Engineer: The target is a DUF5655 domain-containing protein from the Terrabacteria group: MTWTCPHCARRFGRRNQSHECAPALTVEEYFSTGPAFERPIFEVVREHLESLGPVVVEPVQVGVFFKRSRMFAELRPRTRWVVLSFVVPGVVSSDRVTRRMAVSSNRTYHLTRLRSPSDVDEEVRSWLTEAYLSSPV

The starting minibinder is: DEDFNEDFGDDEGESYRGVKVTPKILKRLKALVKKYPAKKEIAKYFLKQRFVDSSSIDELYEMFAQ

Predicted starting complex, target first:
């Protein structure tokens, strides 16, 4: 279930969700700023996710959210890499995961660093796939 | 402040698009943690990384509710 605010056009998982009512950025607006390395990484991530099915891409001031009915992954730039965050059932034990924070008893928020498009490899794509497929519609 | 690099030795890095945490944003984050105290670690991470703007708080509420 998704809801689009009629005033700001942002998408949420719950009808009439309370929020700061301000429009999301377009992809072009978002990438008119920020570090040059960010967009190529975003494009590879977006391309993979879109190959799986419908996905809402919602750029905001601090990064890009990827949603079905709710956010399952996000990209946020640091000065030297992009942090990919994703939520999957269970815990990913890879050394590439820099932080793990429980969201619930069976869902964990994971962080990993992407320094170039080639870091979005088969392993990272498998995490994105699991996050997408396990996210509520 | 235009300089996002507040830490030395920055393999952890500074947020490139980080935002100044306003009193309004901090109040909203504190309310979020009060409602979902078991998820305080995630909220603190977002604050420390300067990822906390209105849109990010909206998403944290949605994430924490489910």

Analyst: All structures and binding effects here are computed predictions, not measurements.

Engineer: What do Ser55Tyr and Glu59Phe do to the binder?

Analyst: Together they are predicted to be harmless but no improvement, so the start remains the baseline. Tyr55 reaches beyond target Val60 to Arg10, Glu20, Val62 and Phe65. Phe59 escapes the like charge of target Glu58 and meets Met71, but gives up a salt bridge to Lys67. Gains and losses may cancel.

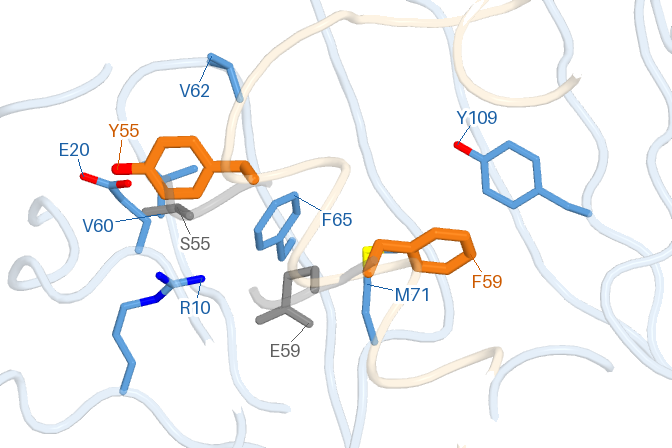
Ser55Tyr and Glu59Phe, old side chains gray and new orange, with target Val60, Phe65 and Met71 in blue. In every panel, a dashed line is a polar contact in that particular model; some don't hold up in repeat predictions, and the text doesn't count them.

Engineer: What about Glu14Gly?

Analyst: It ranks about the same and is set aside. Glycine loses the backbone hydrogen bond to target Thr79, which suggests that bond is dispensable.

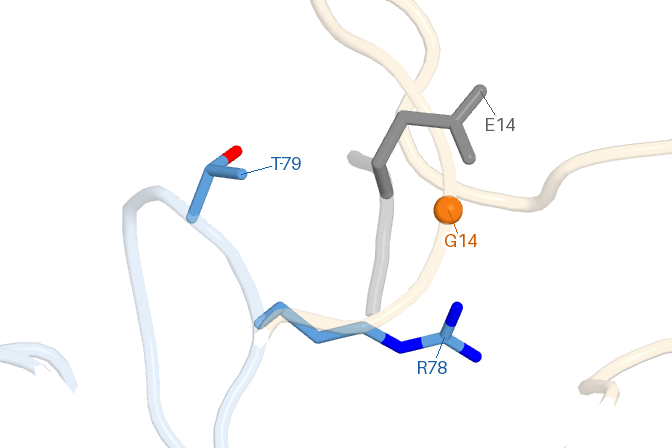
Glu14Gly beside target Arg78 and Thr79.

Engineer: And Phe51Glu?

Analyst: That is predicted to be helpful and becomes the baseline. In this binder loop, phenylalanine lies against target Arg76 and Arg78. Glutamate keeps the backbone hydrogen bond to Arg76 and forms salt bridges with both arginines, so a negative charge probably suits this positive patch better than a ring does.

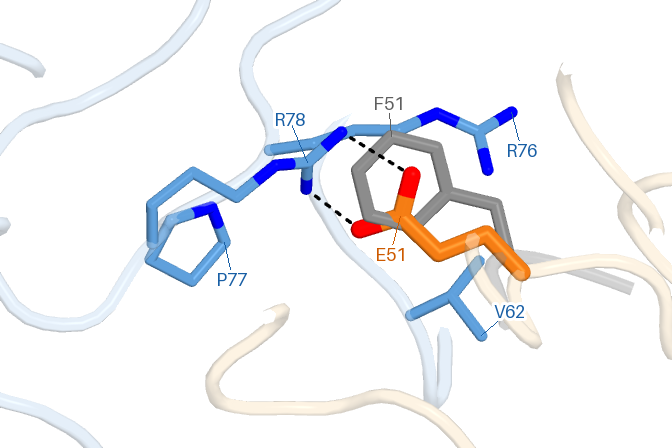
Phe51Glu with target Val62, Arg76 and Arg78.

Engineer: How do Glu2Phe and Ser56Thr fare?

Analyst: The variant ranks far better, and both carry forward. Binder position 2 has no lasting target contact either way. In helix 3, the baseline's Ser56 only grazes target Arg76, whereas Thr56 hydrogen-bonds to it, as serine does in the starting design. The added methyl may steady the hydroxyl, but neither substitution can be credited alone.

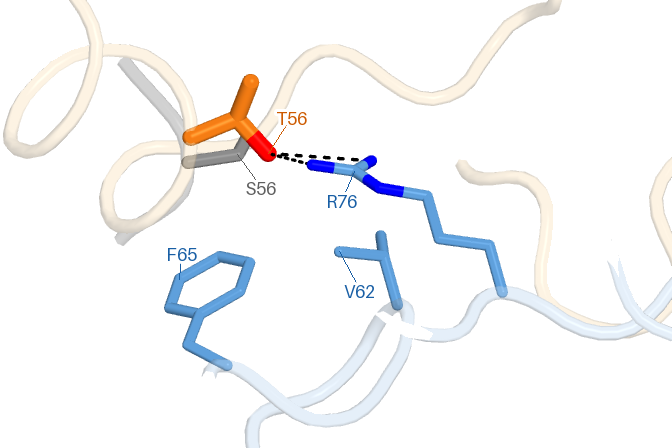
Ser56Thr near target Val62, Phe65 and Arg76.

Engineer: What happens with Tyr16Leu and Asp58Arg?

Analyst: This is expected to be a weaker binder, so the baseline stands. Leu16 keeps the backbone bond to target Pro77 but loses tyrosine's contact with Gly34. Arg58 pairs with target Glu58, yet replaces a salt bridge to Arg10 with positive charge close to Arg10 and Lys67. The missing ring, repulsion or both could be responsible.

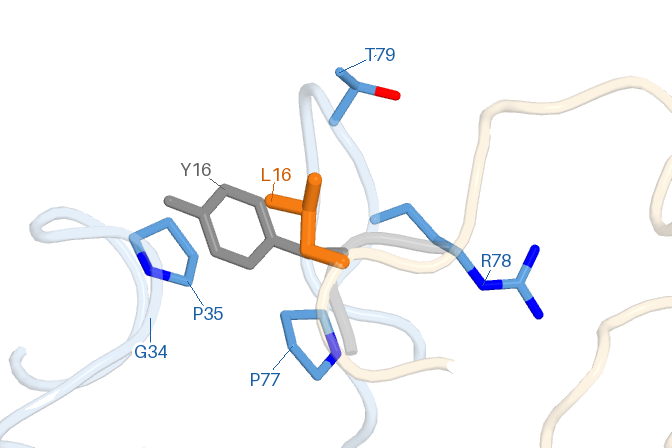
Tyr16Leu against target Gly34, Pro35 and Pro77.

Engineer: How about Ser15Trp?

Analyst: It is predicted to be harmful and is dropped. The loop serine hardly reaches the target, while tryptophan lies against target Arg76, Arg78 and Val83. However, binder Tyr45 loses its hydrogen bond to Arg78, and binder Glu51 its salt bridge there. The bulky ring seems to displace better interactions than it supplies.

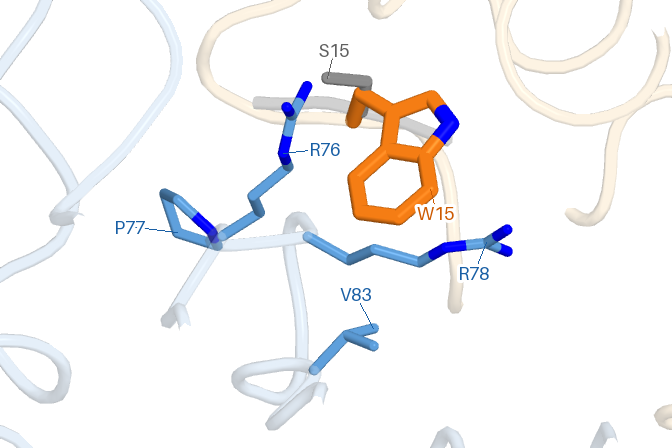
Ser15Trp with target Arg76, Arg78 and Val83.

Engineer: What does Glu51Asp do?

Analyst: It ranks level with the baseline, so Glu51 stays. The shorter aspartate still bridges to target Arg76 and Arg78, suggesting that charge matters more than reach here.

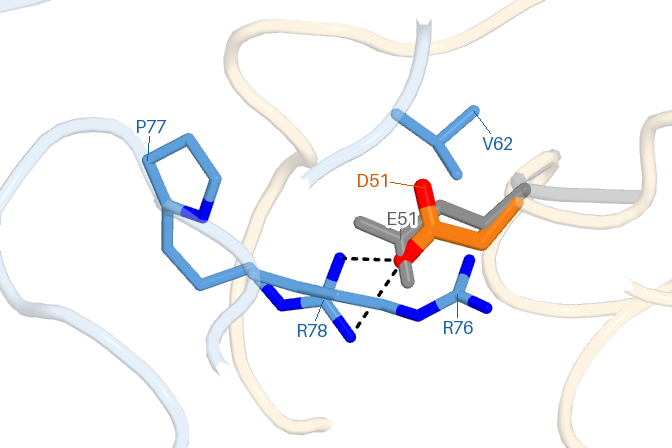
Glu51Asp beside target Arg76 and Arg78.

Engineer: And Glu6Tyr with Glu14His?

Analyst: The pair is predicted to be harmless, with no gain to carry forward. Binder position 6 makes no stable contact before or after. His14 retains the bond to target Thr79, which runs between backbones and needs no particular side chain.

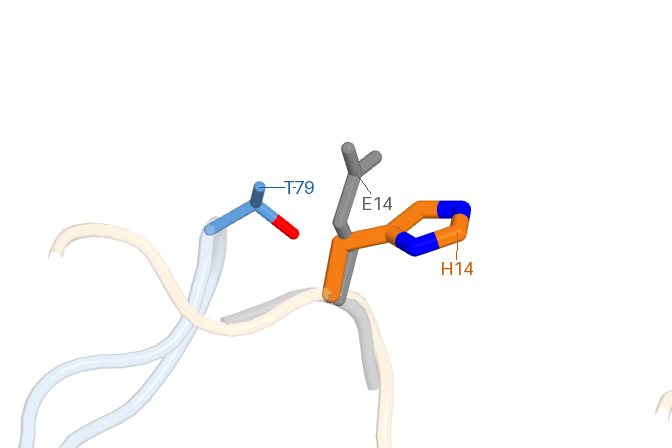
Glu14His next to target Thr79.

Engineer: Where do Phe2Arg and Ile42Leu land?

Analyst: They rank about even, leaving the baseline unchanged. Arg2, like phenylalanine, finds no steady partner on the target. In helix 2, Leu42 stays against target Met101 and exchanges Val103 for Tyr109, apparently an even trade of hydrophobic contacts.

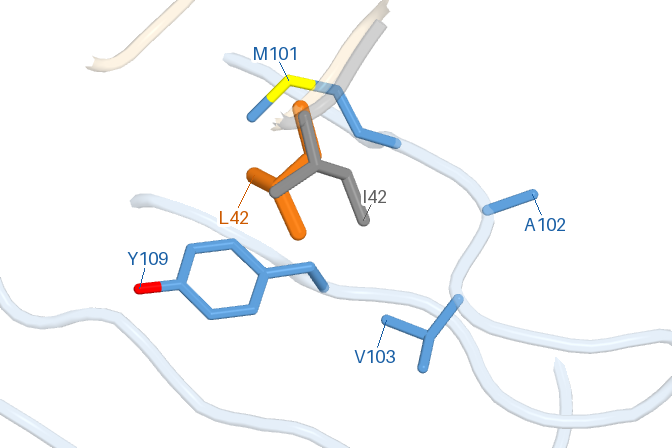
Ile42Leu among target Met101, Val103 and Tyr109.

Engineer: What about Ile42Phe with Phe46Asn?

Analyst: Predicted binding is about the same, and neither is kept. Phe42 adds target Ala102 and Tyr109 to isoleucine's contacts. Asn46 gives up the ring's packing against target Arg76 and Tyr109 but hydrogen-bonds to Arg76. One substitution may be compensating for the other.

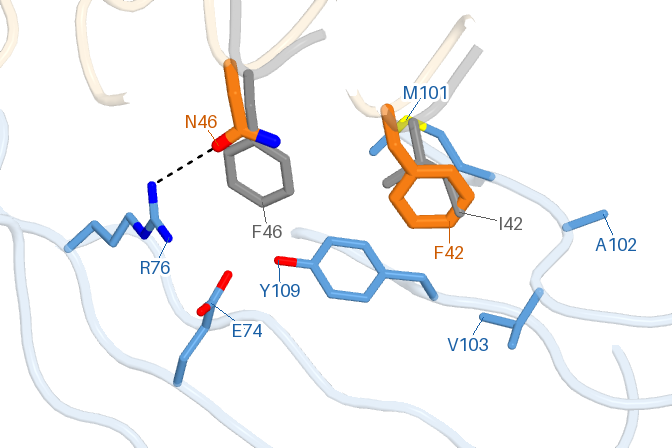
Ile42Phe and Phe46Asn with target Arg76, Met101 and Tyr109.

Engineer: How do Glu51Tyr and Ser55Trp compare?

Analyst: That variant ranks worse and is discarded. Tyr51 still touches target Arg76 and Arg78 but cannot form salt bridges. Trp55 extends past target Val60 and Phe65 to Arg10, Pro23 and Ala24. Lost charge pairing would fit the other results at binder position 51, though tryptophan's bulk may contribute.

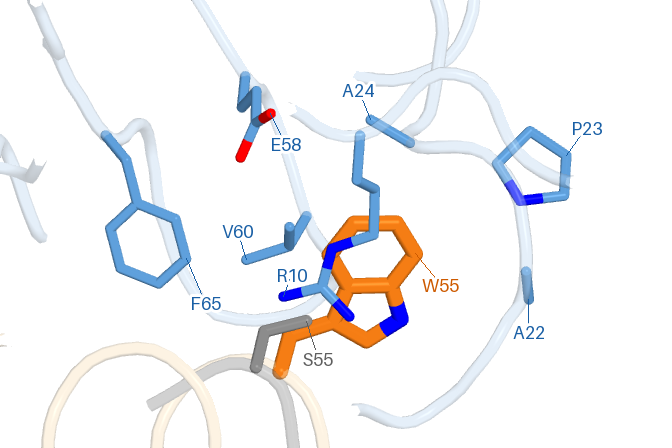
Ser55Trp with target Arg10, Pro23, Ala24, Val60 and Phe65.

Engineer: And Tyr16Ile plus Ser55Val?

Analyst: This is expected to be a far weaker binder, so the baseline holds. Ile16 preserves the backbone bond to target Pro77 but no longer nestles against Gly34 or Pro77. Val55 keeps serine's neighbours and adds target Arg10. A flat ring may fit that proline-lined surface better, and valine is generally a poor helix former, but the effects cannot be separated.

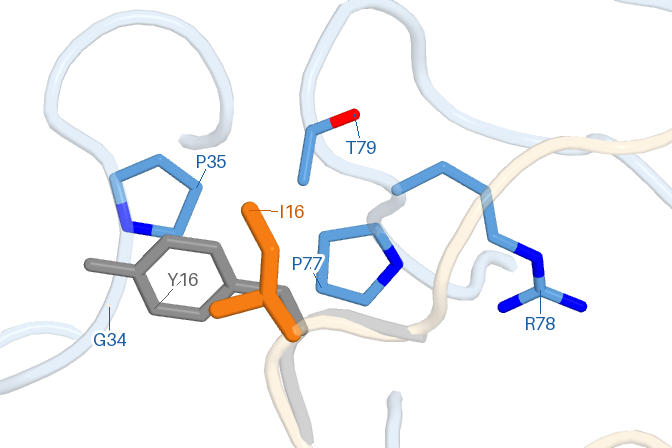
Tyr16Ile against target Gly34, Pro35 and Pro77.

Engineer: What comes of Lys39Gly with Ile42Leu?

Analyst: The pair is predicted to be helpful and forms the new baseline. Gly39 loses lysine's hydrogen bond and packing with target Val103. Leu42 again shifts from Val103 to target Tyr109, and binder Phe64 now meets Val103. Ile42Leu brings no gain alongside Phe2Arg, so glycine may matter, perhaps by relaxing its loop, but no variant isolates it.

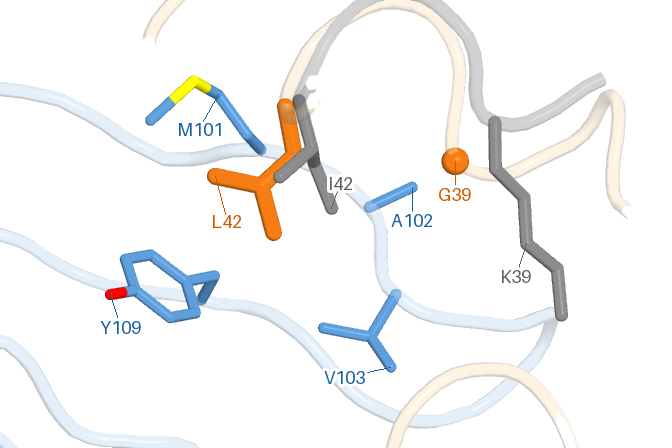
Lys39Gly and Ile42Leu near target Met101, Ala102, Val103 and Tyr109.

Engineer: How about Gln49Arg and Asp58Gln?

Analyst: They rank about the same and are not adopted. Arg49 trades a hydrogen bond to target Arg78 for a like-charge approach, and Gln58 loses the salt bridge to target Arg10. Binder Ser55 gains a hydrogen bond to Arg10, but the contacts do not fully explain the tolerance.

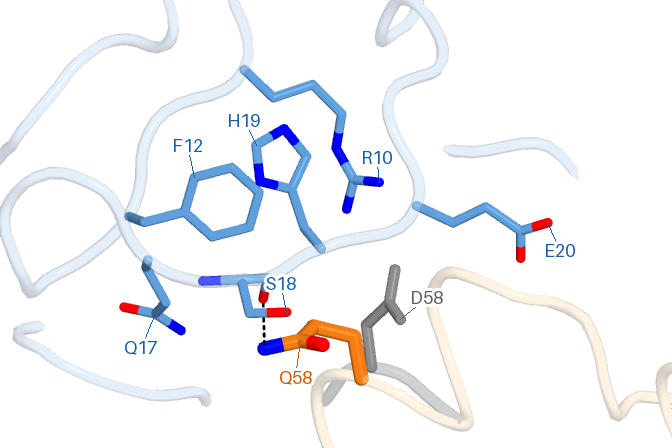
Asp58Gln with target Arg10, Phe12 and His19.

Engineer: What do Glu14Asp and Arg17Lys do?

Analyst: They are predicted to be harmless, without displacing the baseline. Asp14 keeps the backbone bond to target Thr79. Lys17 loses arginine's salt bridge to target Glu38 but still contacts Tyr30, Thr33, Val62 and Pro77, which may be enough.

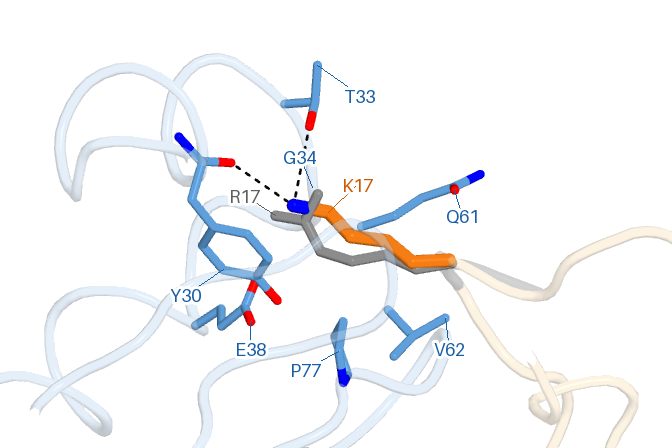
Arg17Lys among target Tyr30, Thr33, Glu38 and Val62.

Engineer: And Arg17Asn?

Analyst: It ranks level too, and Arg17 stays. Asparagine lets go of target Thr33 and Glu38, keeps a hydrogen bond to Tyr30 and finds the backbones of Gln61 and Val62. A positive charge appears unnecessary at this loop position.

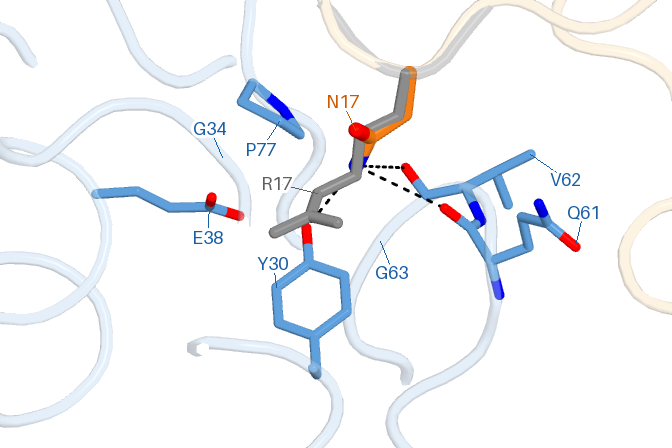
Arg17Asn with target Tyr30, Gln61 and Val62.

Engineer: What about Glu12Asp with Tyr45Phe?

Analyst: The variant is expected to bind about as well, and the baseline is retained. The shorter Asp12 loses glutamate's links to target Thr98, Leu111 and Arg113, and only brushes Trp81. Phe45 loses the hydrogen bond to target Arg78 but still rests on Arg99, Met101 and Leu111. Those lost contacts seem to contribute little.

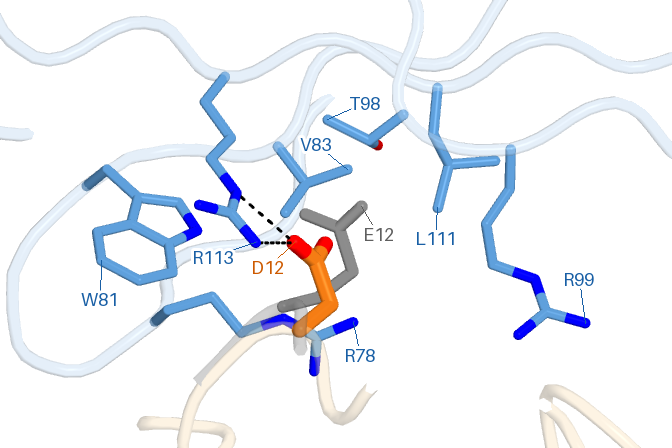
Glu12Asp near target Trp81, Thr98, Leu111 and Arg113.

Engineer: How do Tyr45Arg and Glu51Gly fare?

Analyst: They rank far worse and are rejected. The variant cannot be placed reliably on the target, so its contacts are unknown. In the baseline, both original residues engage target Arg78. Removing an acid and a ring while adding positive charge near target arginines plausibly undermines the site.

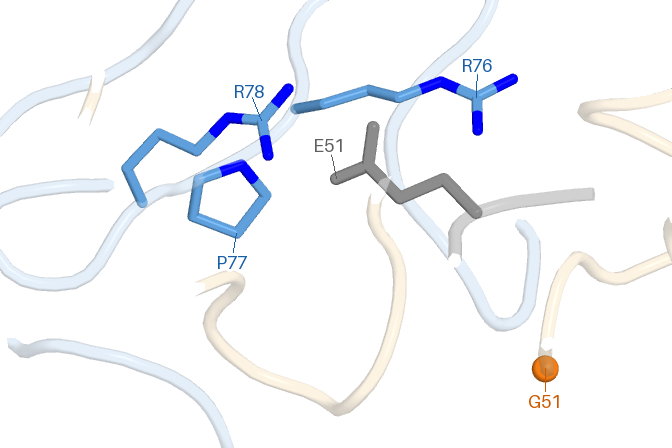
Glu51Gly, laid onto the baseline's pose, with target Arg76, Pro77 and Arg78.

Engineer: Which design is best overall?

Analyst: The one carrying Glu2Phe, Lys39Gly, Ile42Leu, Phe51Glu and Ser56Thr. It ranks far better than the start, and its interface is predicted with confidence.

Its sequence is: DFDFNEDFGDDEGESYRGVKVTPKILKRLKALVKKYPAGKELAKYFLKQREVDSSTIDELYEMFAQ

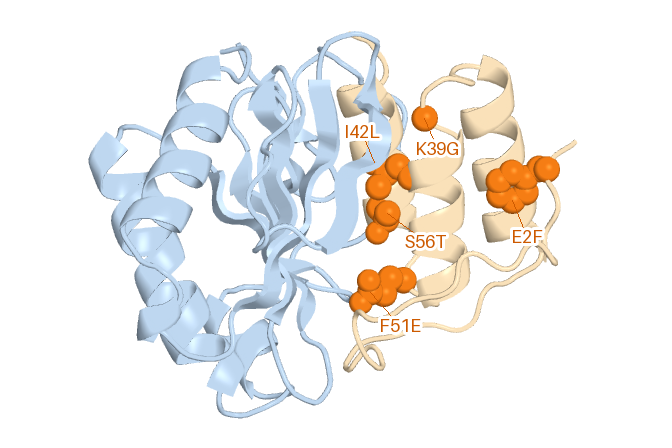
The final complex, with the target pale blue, the binder pale orange and side chains that differ from the start as orange spheres.

Engineer: What does this target want from a binder?

Analyst: The predictions favor acidic and hydrogen-bonding partners for target Arg76 and Arg78. The clearest case is glutamate or aspartate at binder position 51. Binder Thr56 also engages Arg76, though its benefit appears only in a paired substitution, as does that of Gly39 with Leu42.

Around that centre, they favor keeping the binder's tyrosine at 16 against target Pro35 and Pro77, an aromatic ring at 45 and a hydrophobic side chain at 42, both beside target Met101. Binder position 17 accepts several polar residues, and 14 tolerates varied side chains.

They argue against bulk at binder position 15 and, with the caution due to paired substitutions, against aliphatic residues at 16, losing the acid at 51, or arginine at 45 or 58. Extra contact surface does not appear to pay when it costs the charge pairing with the target's arginines.